Designing a nanobody against a DUF5666 domain

The starting design is a nanobody that sits across the strands of a DUF5666 domain-containing protein from Hyphomicrobiales, with all three CDR loops in contact. Structures and binding outcomes here are computational estimates, and none has been measured.

Target sequence: MTRHVLAALAALTAVAAATPSQAADRVRRECDASGVADISMSARWEKRGDRRKFSTEFEAAPGGAFSEGDRIVIRVEGVNVGGVRLETVLGGDLVGDLNLDTRPQEDAKPFPSDFPAVGRGARVEVLRRGEAVLSCKLR

Starting nanobody: QVQLVESGGALVQPGGSLRLSCAASGFLSKALSSRWYRQAPGKEREWVAGMRKASGRTSYEDSVKGRFTISRDDARNTVYLQMNSLKPEDTAVYYCNVYYFGNYWGQGTQVTVSS

Predicted complex (target, then binder):
């Protein structure tokens, strides 16, 4: 009769292991950069469980080297992960956003199959006509 | 959670001045451009002023040029709109907007210019 009591102690250890580790699994890394030609970028990487998100935002002043319809390409750790064409917003700024999501909604796209592993210090670049115009490292 | 909170809206006489504030919850120095919009009753929201992060360059809608000044204090995570020589047509709810992995808007602050 007393030998079955020892099996109940194993169940208590399983309960304690599940809850705290799941709350600590979220990773978020960000970076930003600005350039002398009045251009700016931000990038964010997020991972929680099997959900991943990657976003890049780019802005350029009107009347300079950039125009509406210009294509920018985003490169992560040397890999082209997508492109976007610049649009003019109210007030005249040129903007472009690339949003990647493992569960895409509306304006997000799925990740390309060759999206690189992202660790601390991963390089994100914005390219125009094959040349990097801004770069930052995810922290 | 990201939040923007506007304040400083009031009732003021024509020719008066107000300073609007927009407090951002600890992320303003990371945001790209900061912008102010306004919406009068029965009208669509319209752009008023902007400030670019990279250059600090400011820009304004034609009807407010010379009267309004946008500024930001990254140490206080606050965007300001100084409004001088106010006119009845400036009556609106004023919204601050920042883009930081999504568009963020405050709740708005009411400015009423009336004699």

Residues are numbered sequentially along each chain, not by an antibody scheme. In CDR1, Lys30 pairs with the target's Glu30, and Arg35 with its Glu59 and Asp93. In CDR2, Arg52, Ser55 and Arg57 gather around the target's Asp38. Phe101 of CDR3 lies across the strands, while framework residues Tyr37 and Trp47 rest against the target's Leu90. Each candidate is compared with the parent sequence, the best design so far.

The first candidate, K53R in CDR2, leaves predicted binding essentially unchanged. Arginine keeps the lysine's salt bridge to the target's Asp32, packs against that residue and adds a hydrogen bond to Ser42. These additions bring no clear benefit, and the parent sequence stays.

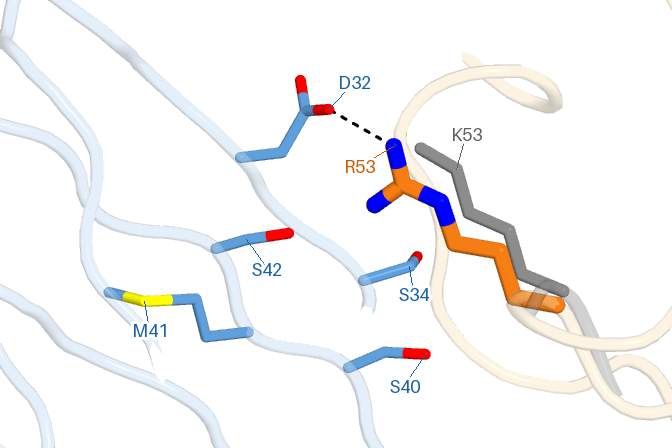
K53R beside target Asp32, Ser40 and Ser42, with the old side chain gray, the new one orange and the target's residues blue. Throughout, dashed lines are the polar contacts of just the one model drawn; only those that persist from model to model count as bonds in the text.

With R52I, also in CDR2, predicted binding is weaker. Arg52 forms salt bridges with the target's Asp38 and Asp93 and hydrogen-bonds to the Asp38 backbone. Isoleucine only rests against the target's Ala61, and the pose shifts. The site probably needs a long, charged side chain to span the acids, so Arg52 remains.

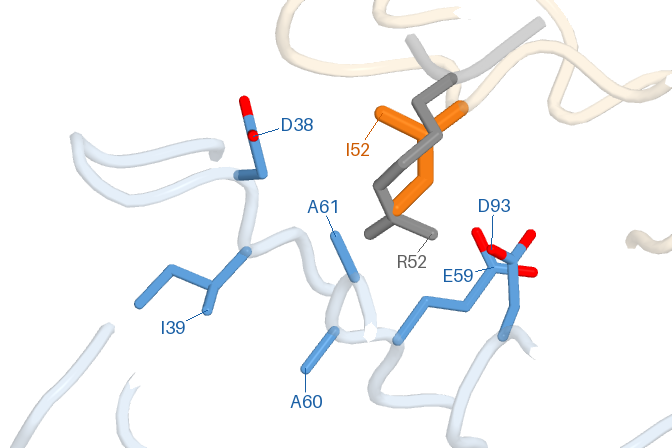
R52I with target Asp38, Glu59, Ala61 and Asp93.

The CDR3 substitution Y100R is predicted to boost binding. Tyrosine offers a hydrogen bond to the target's Glu30, whereas arginine forms salt bridges with both Glu30 and Asp32 and hydrogen-bonds to Ser42. The binder's Lys30 loses its own bridge to Glu30, but a guanidinium group serving neighboring carboxylates appears to outweigh that. This candidate becomes the parent sequence.

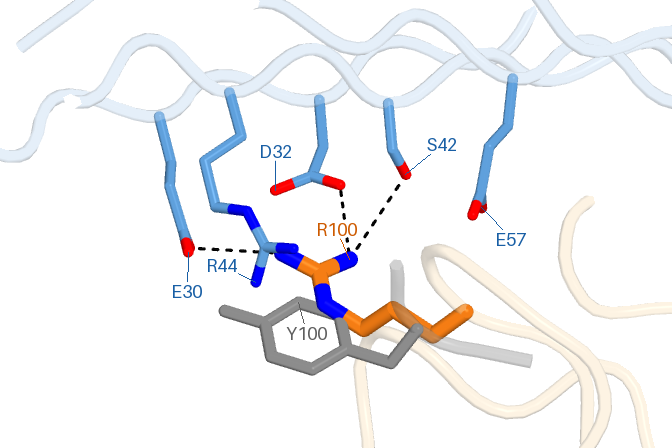
Y100R with target Glu30, Asp32 and Ser42.

Combining R52L and S55N in CDR2 makes predicted affinity fall. Leucine packs against the target's Glu59, Ala61 and Asp93 but cannot replace arginine's salt bridges. Asparagine still hydrogen-bonds to the target's Asp38, though the backbone bond made by Ser55 is gone, and the binder's Arg35 loses its salt bridges too. The result fits a need for charge at position 52 without isolating it, and the pair is dropped.

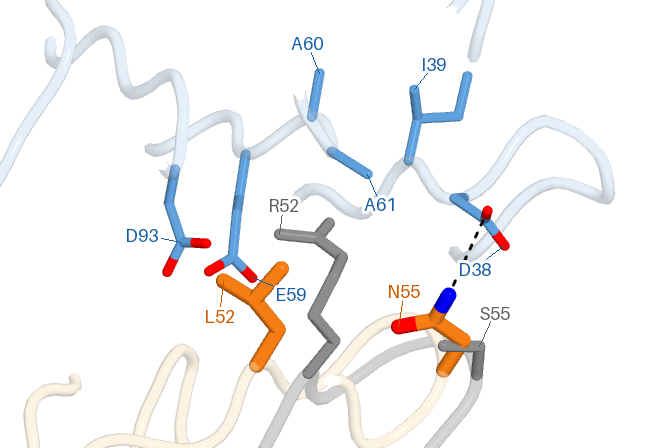
R52L and S55N with target Asp38, Glu59, Ala61 and Asp93.

A candidate carrying R35H in CDR1 and R100L in CDR3 underperforms severely in silico. It removes the arginines that pair with the target's Glu59 and Asp93 on one side and Glu30 and Asp32 on the other. No reliable bound arrangement emerges, so new contacts cannot be described. Lost charge pairing is a plausible cause, and both arginines stay.

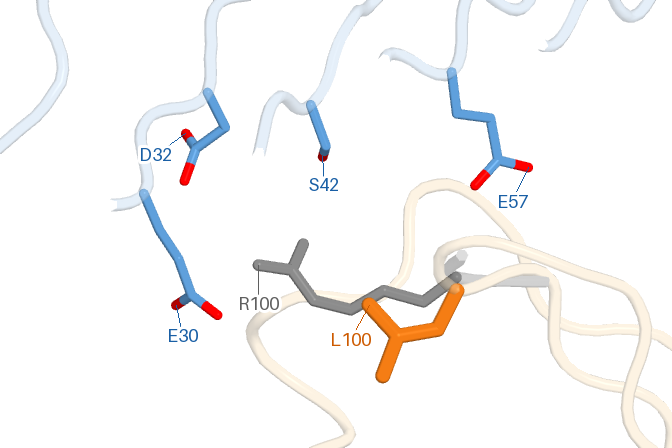
R100L with target Glu30, Asp32, Ser42 and Glu57.

For R57N in CDR2 together with F101Y in CDR3, the predicted effect is negative. Asparagine gives up the salt bridge to the target's Asp38 and scarcely reaches it, while the binder's Ala54 and Ser55 also loosen there. Tyrosine preserves the ring's packing and adds a hydrogen bond to the backbone of the target's Ala43. The contacts suggest trouble around Asp38, although the substitutions cannot be separated. Neither is kept.

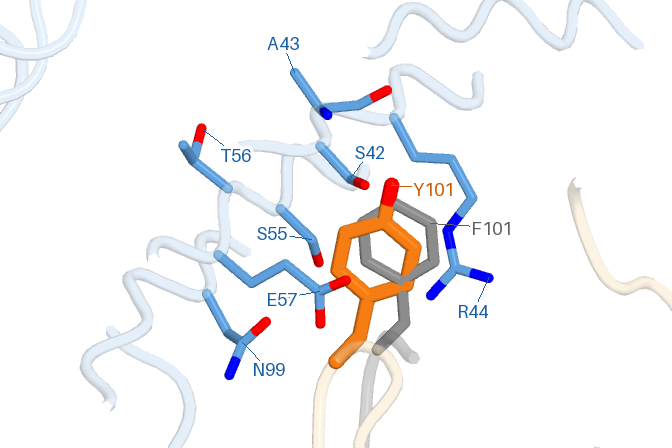
F101Y with target Ser42, Ala43, Arg44 and Glu57.

When K53R returns alongside Y99L in CDR3, predicted binding is stronger. Arg53 keeps the lysine's links to the target's Asp32 and Ser42, adds packing on Asp32 and Ser40, and hydrogen-bonds to the Met41 backbone. Leu99 retains the tyrosine's packing on the target's Glu57 but gives up Asp97. Since K53R alone was neutral in an earlier background, the gain may reflect Leu99 or the combination. Both enter the parent sequence.

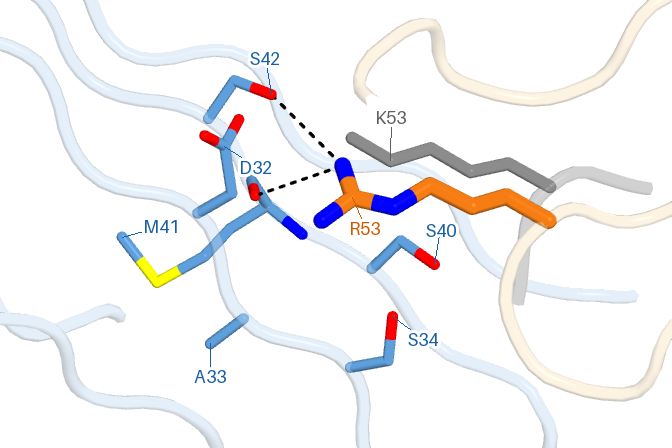
K53R with target Asp32, Ser40, Met41 and Ser42.

R57Y alone is predicted to diminish binding sharply. The salt bridge to the target's Asp38 disappears, and the ring makes only glancing contact. The binder's Lys30 and Arg53 also stop packing on the target's Asp32. Like asparagine, tyrosine is neutral, which suggests that charge matters here. Arg57 is retained.

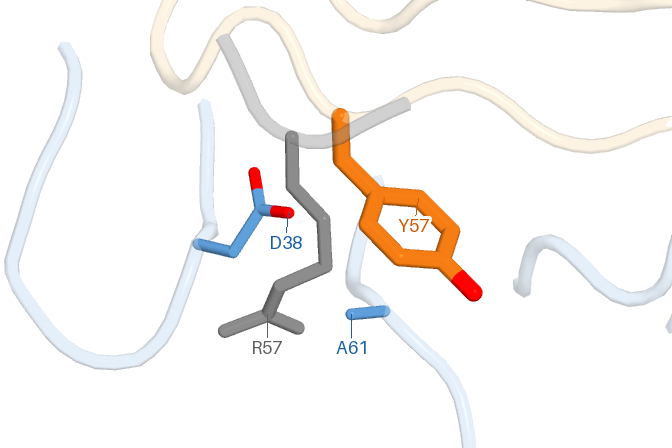
R57Y with target Asp38 and Ala61.

Predicted affinity falls steeply with L32T in CDR1 and R52E in CDR2. Leu32 packs on the target's Ser40 and Glu59, but the smaller threonine finds no lasting partner. Glu52 hydrogen-bonds to the target's Ser40, yet replaces arginine's salt bridges with a negative charge close to Glu59. Repulsion and lost packing may both contribute, and the candidate is set aside.

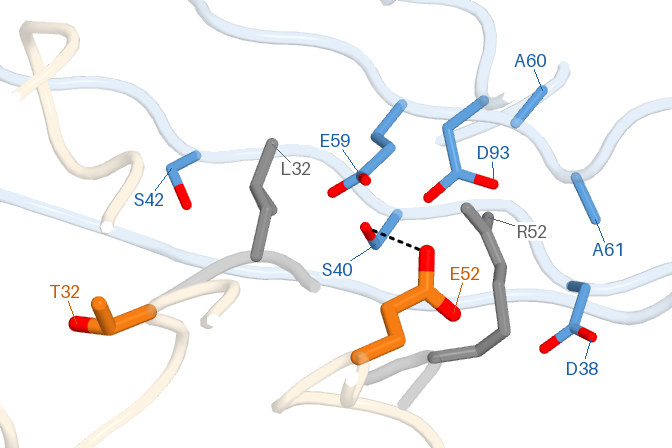
R52E and L32T with target Asp38, Ser40, Glu59 and Asp93.

The CDR3 pair L99G and R100K gives much weaker predicted binding. Glycine has no side chain to lay against the target's Glu57. The pose shifts, and Lys100 pairs with the target's Glu87 and Asp97 instead of Glu30 and Asp32, while the binder's Arg53 loses its salt bridge. Conserving charge does not preserve the arrangement in this pair, so the parent sequence stands.

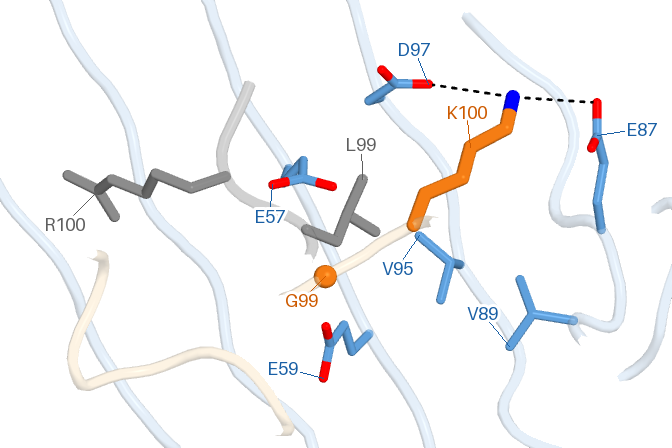
R100K and L99G with target Glu57, Glu87, Val95 and Asp97, the old binder overlaid on the new pose.

With A54T in CDR2 and L99A in CDR3, the predicted effect is strongly negative. Thr54 trades alanine's packing on the target's Asp38 for packing and a hydrogen bond at Ser34. Ala99 hardly reaches the target's Glu57. As with glycine, position 99 may be too small, but each case involves a second substitution. Neither change is adopted.

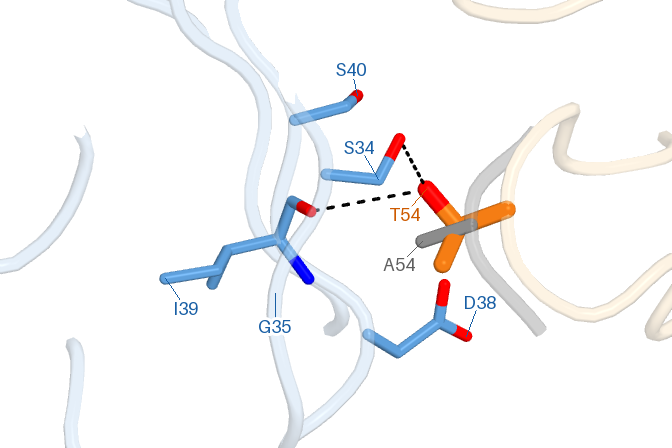
A54T with target Ser34, Gly35 and Asp38.

Pairing S55I in CDR2 with F101Y makes predicted binding far weaker. Isoleucine still packs on the target's Asp38 but loses serine's hydrogen bonds. In a shifted pose, Tyr101 packs only on the target's Ala43 and Arg44, though its backbone bond to Glu57 survives. Tyrosine kept broad contact in the earlier pairing, so its hydroxyl is not clearly responsible. The parent sequence is unchanged.

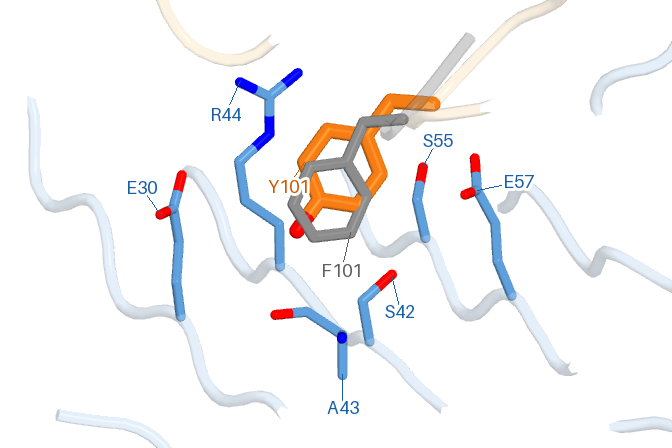
F101Y with target Glu30, Ser42, Arg44 and Glu57.

The candidate with R35Y in CDR1 and G102D in CDR3 underperforms by a wide margin in silico. Tyr35 offers a hydrogen bond to the target's Asp93 in place of salt bridges to Glu59 and Asp93. Asp102 loses glycine's backbone bond to the target's Glu57 and touches His4 instead. Both make the binder less positive, which probably suits this acidic surface poorly, and both are discarded.

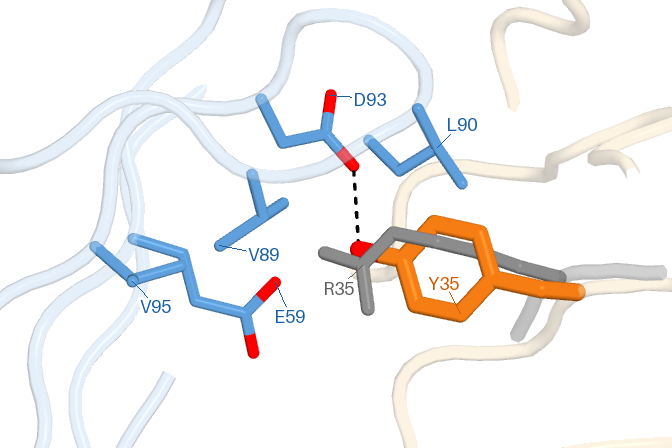
R35Y with target Glu59, Leu90 and Asp93.

On its own, G102E is predicted to diminish binding. The backbone hydrogen bond to the target's Glu57 is again lost, leaving only marginal contact. Glycine may permit a close approach that an acidic side chain hinders through bulk or charge, so Gly102 stays.

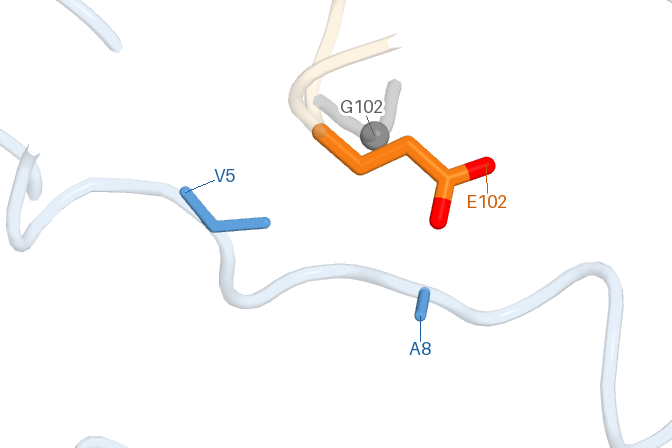
G102E with target Val5 and Ala8, the old binder overlaid on the new pose.

F101W makes predicted affinity fall markedly. Tryptophan still packs on the target's Glu30, Ser42 and Arg44 but leaves Ala43, Ser55 and Glu57, and its backbone hydrogen bond moves from Glu57 to Ser42. The larger ring seemingly cannot settle as phenylalanine does, and the substitution is rejected.

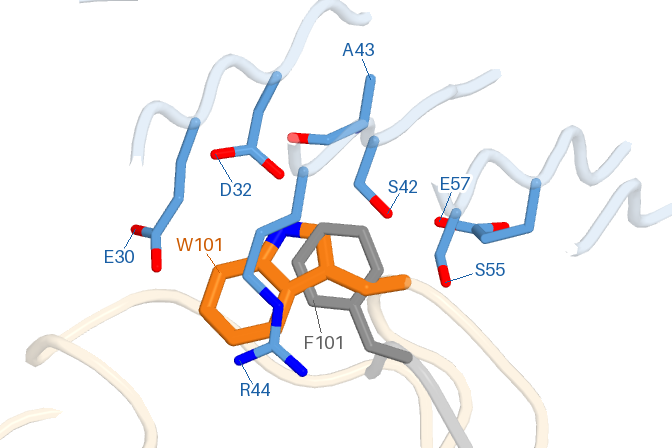
F101W with target Glu30, Ser42, Arg44, Ser55 and Glu57.

The best design overall therefore carries K53R, Y99L and Y100R. Its predicted binding is much stronger than that of the starting nanobody, and its interface is modelled with confidence.

Final sequence: QVQLVESGGALVQPGGSLRLSCAASGFLSKALSSRWYRQAPGKEREWVAGMRRASGRTSYEDSVKGRFTISRDDARNTVYLQMNSLKPEDTAVYYCNVLRFGNYWGQGTQVTVSS

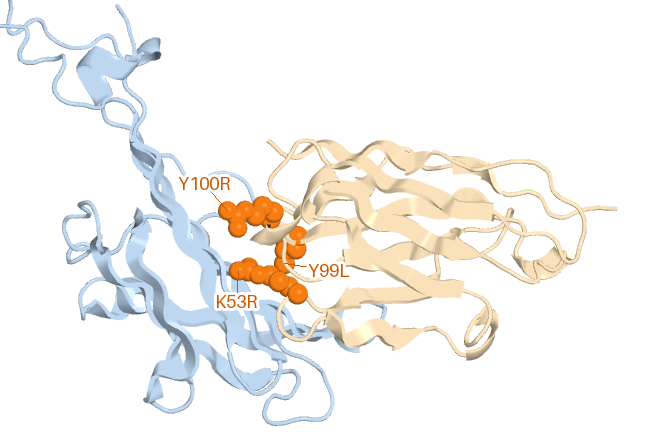
The final complex, with the target pale blue, the binder pale orange and side chains that differ from the start as orange spheres.

The predictions favor a binder that meets this target's acids with arginines. Arg100 and Arg53 serve the patch formed by the target's Glu30 and Asp32, while Arg35, Arg52 and Arg57 serve Asp38, Glu59 and Asp93. Single substitutions support arginine at binder positions 52, 57 and 100; the evidence at 35 comes only from pairs, and lysine did about as well at 53 when compared directly.

Around these charges, the predictions favor Phe101 lying across the strands and Gly102 bonding through its backbone to the target's Glu57. Less directly, they support leucine for packing at binder positions 32 and 99, and small Ala54 and hydrogen-bonding Ser55 beside the target's Asp38. They argue against neutralizing or reversing the arginines, placing an acid at 102, enlarging the ring at 101 and, more tentatively, shrinking position 99 below leucine.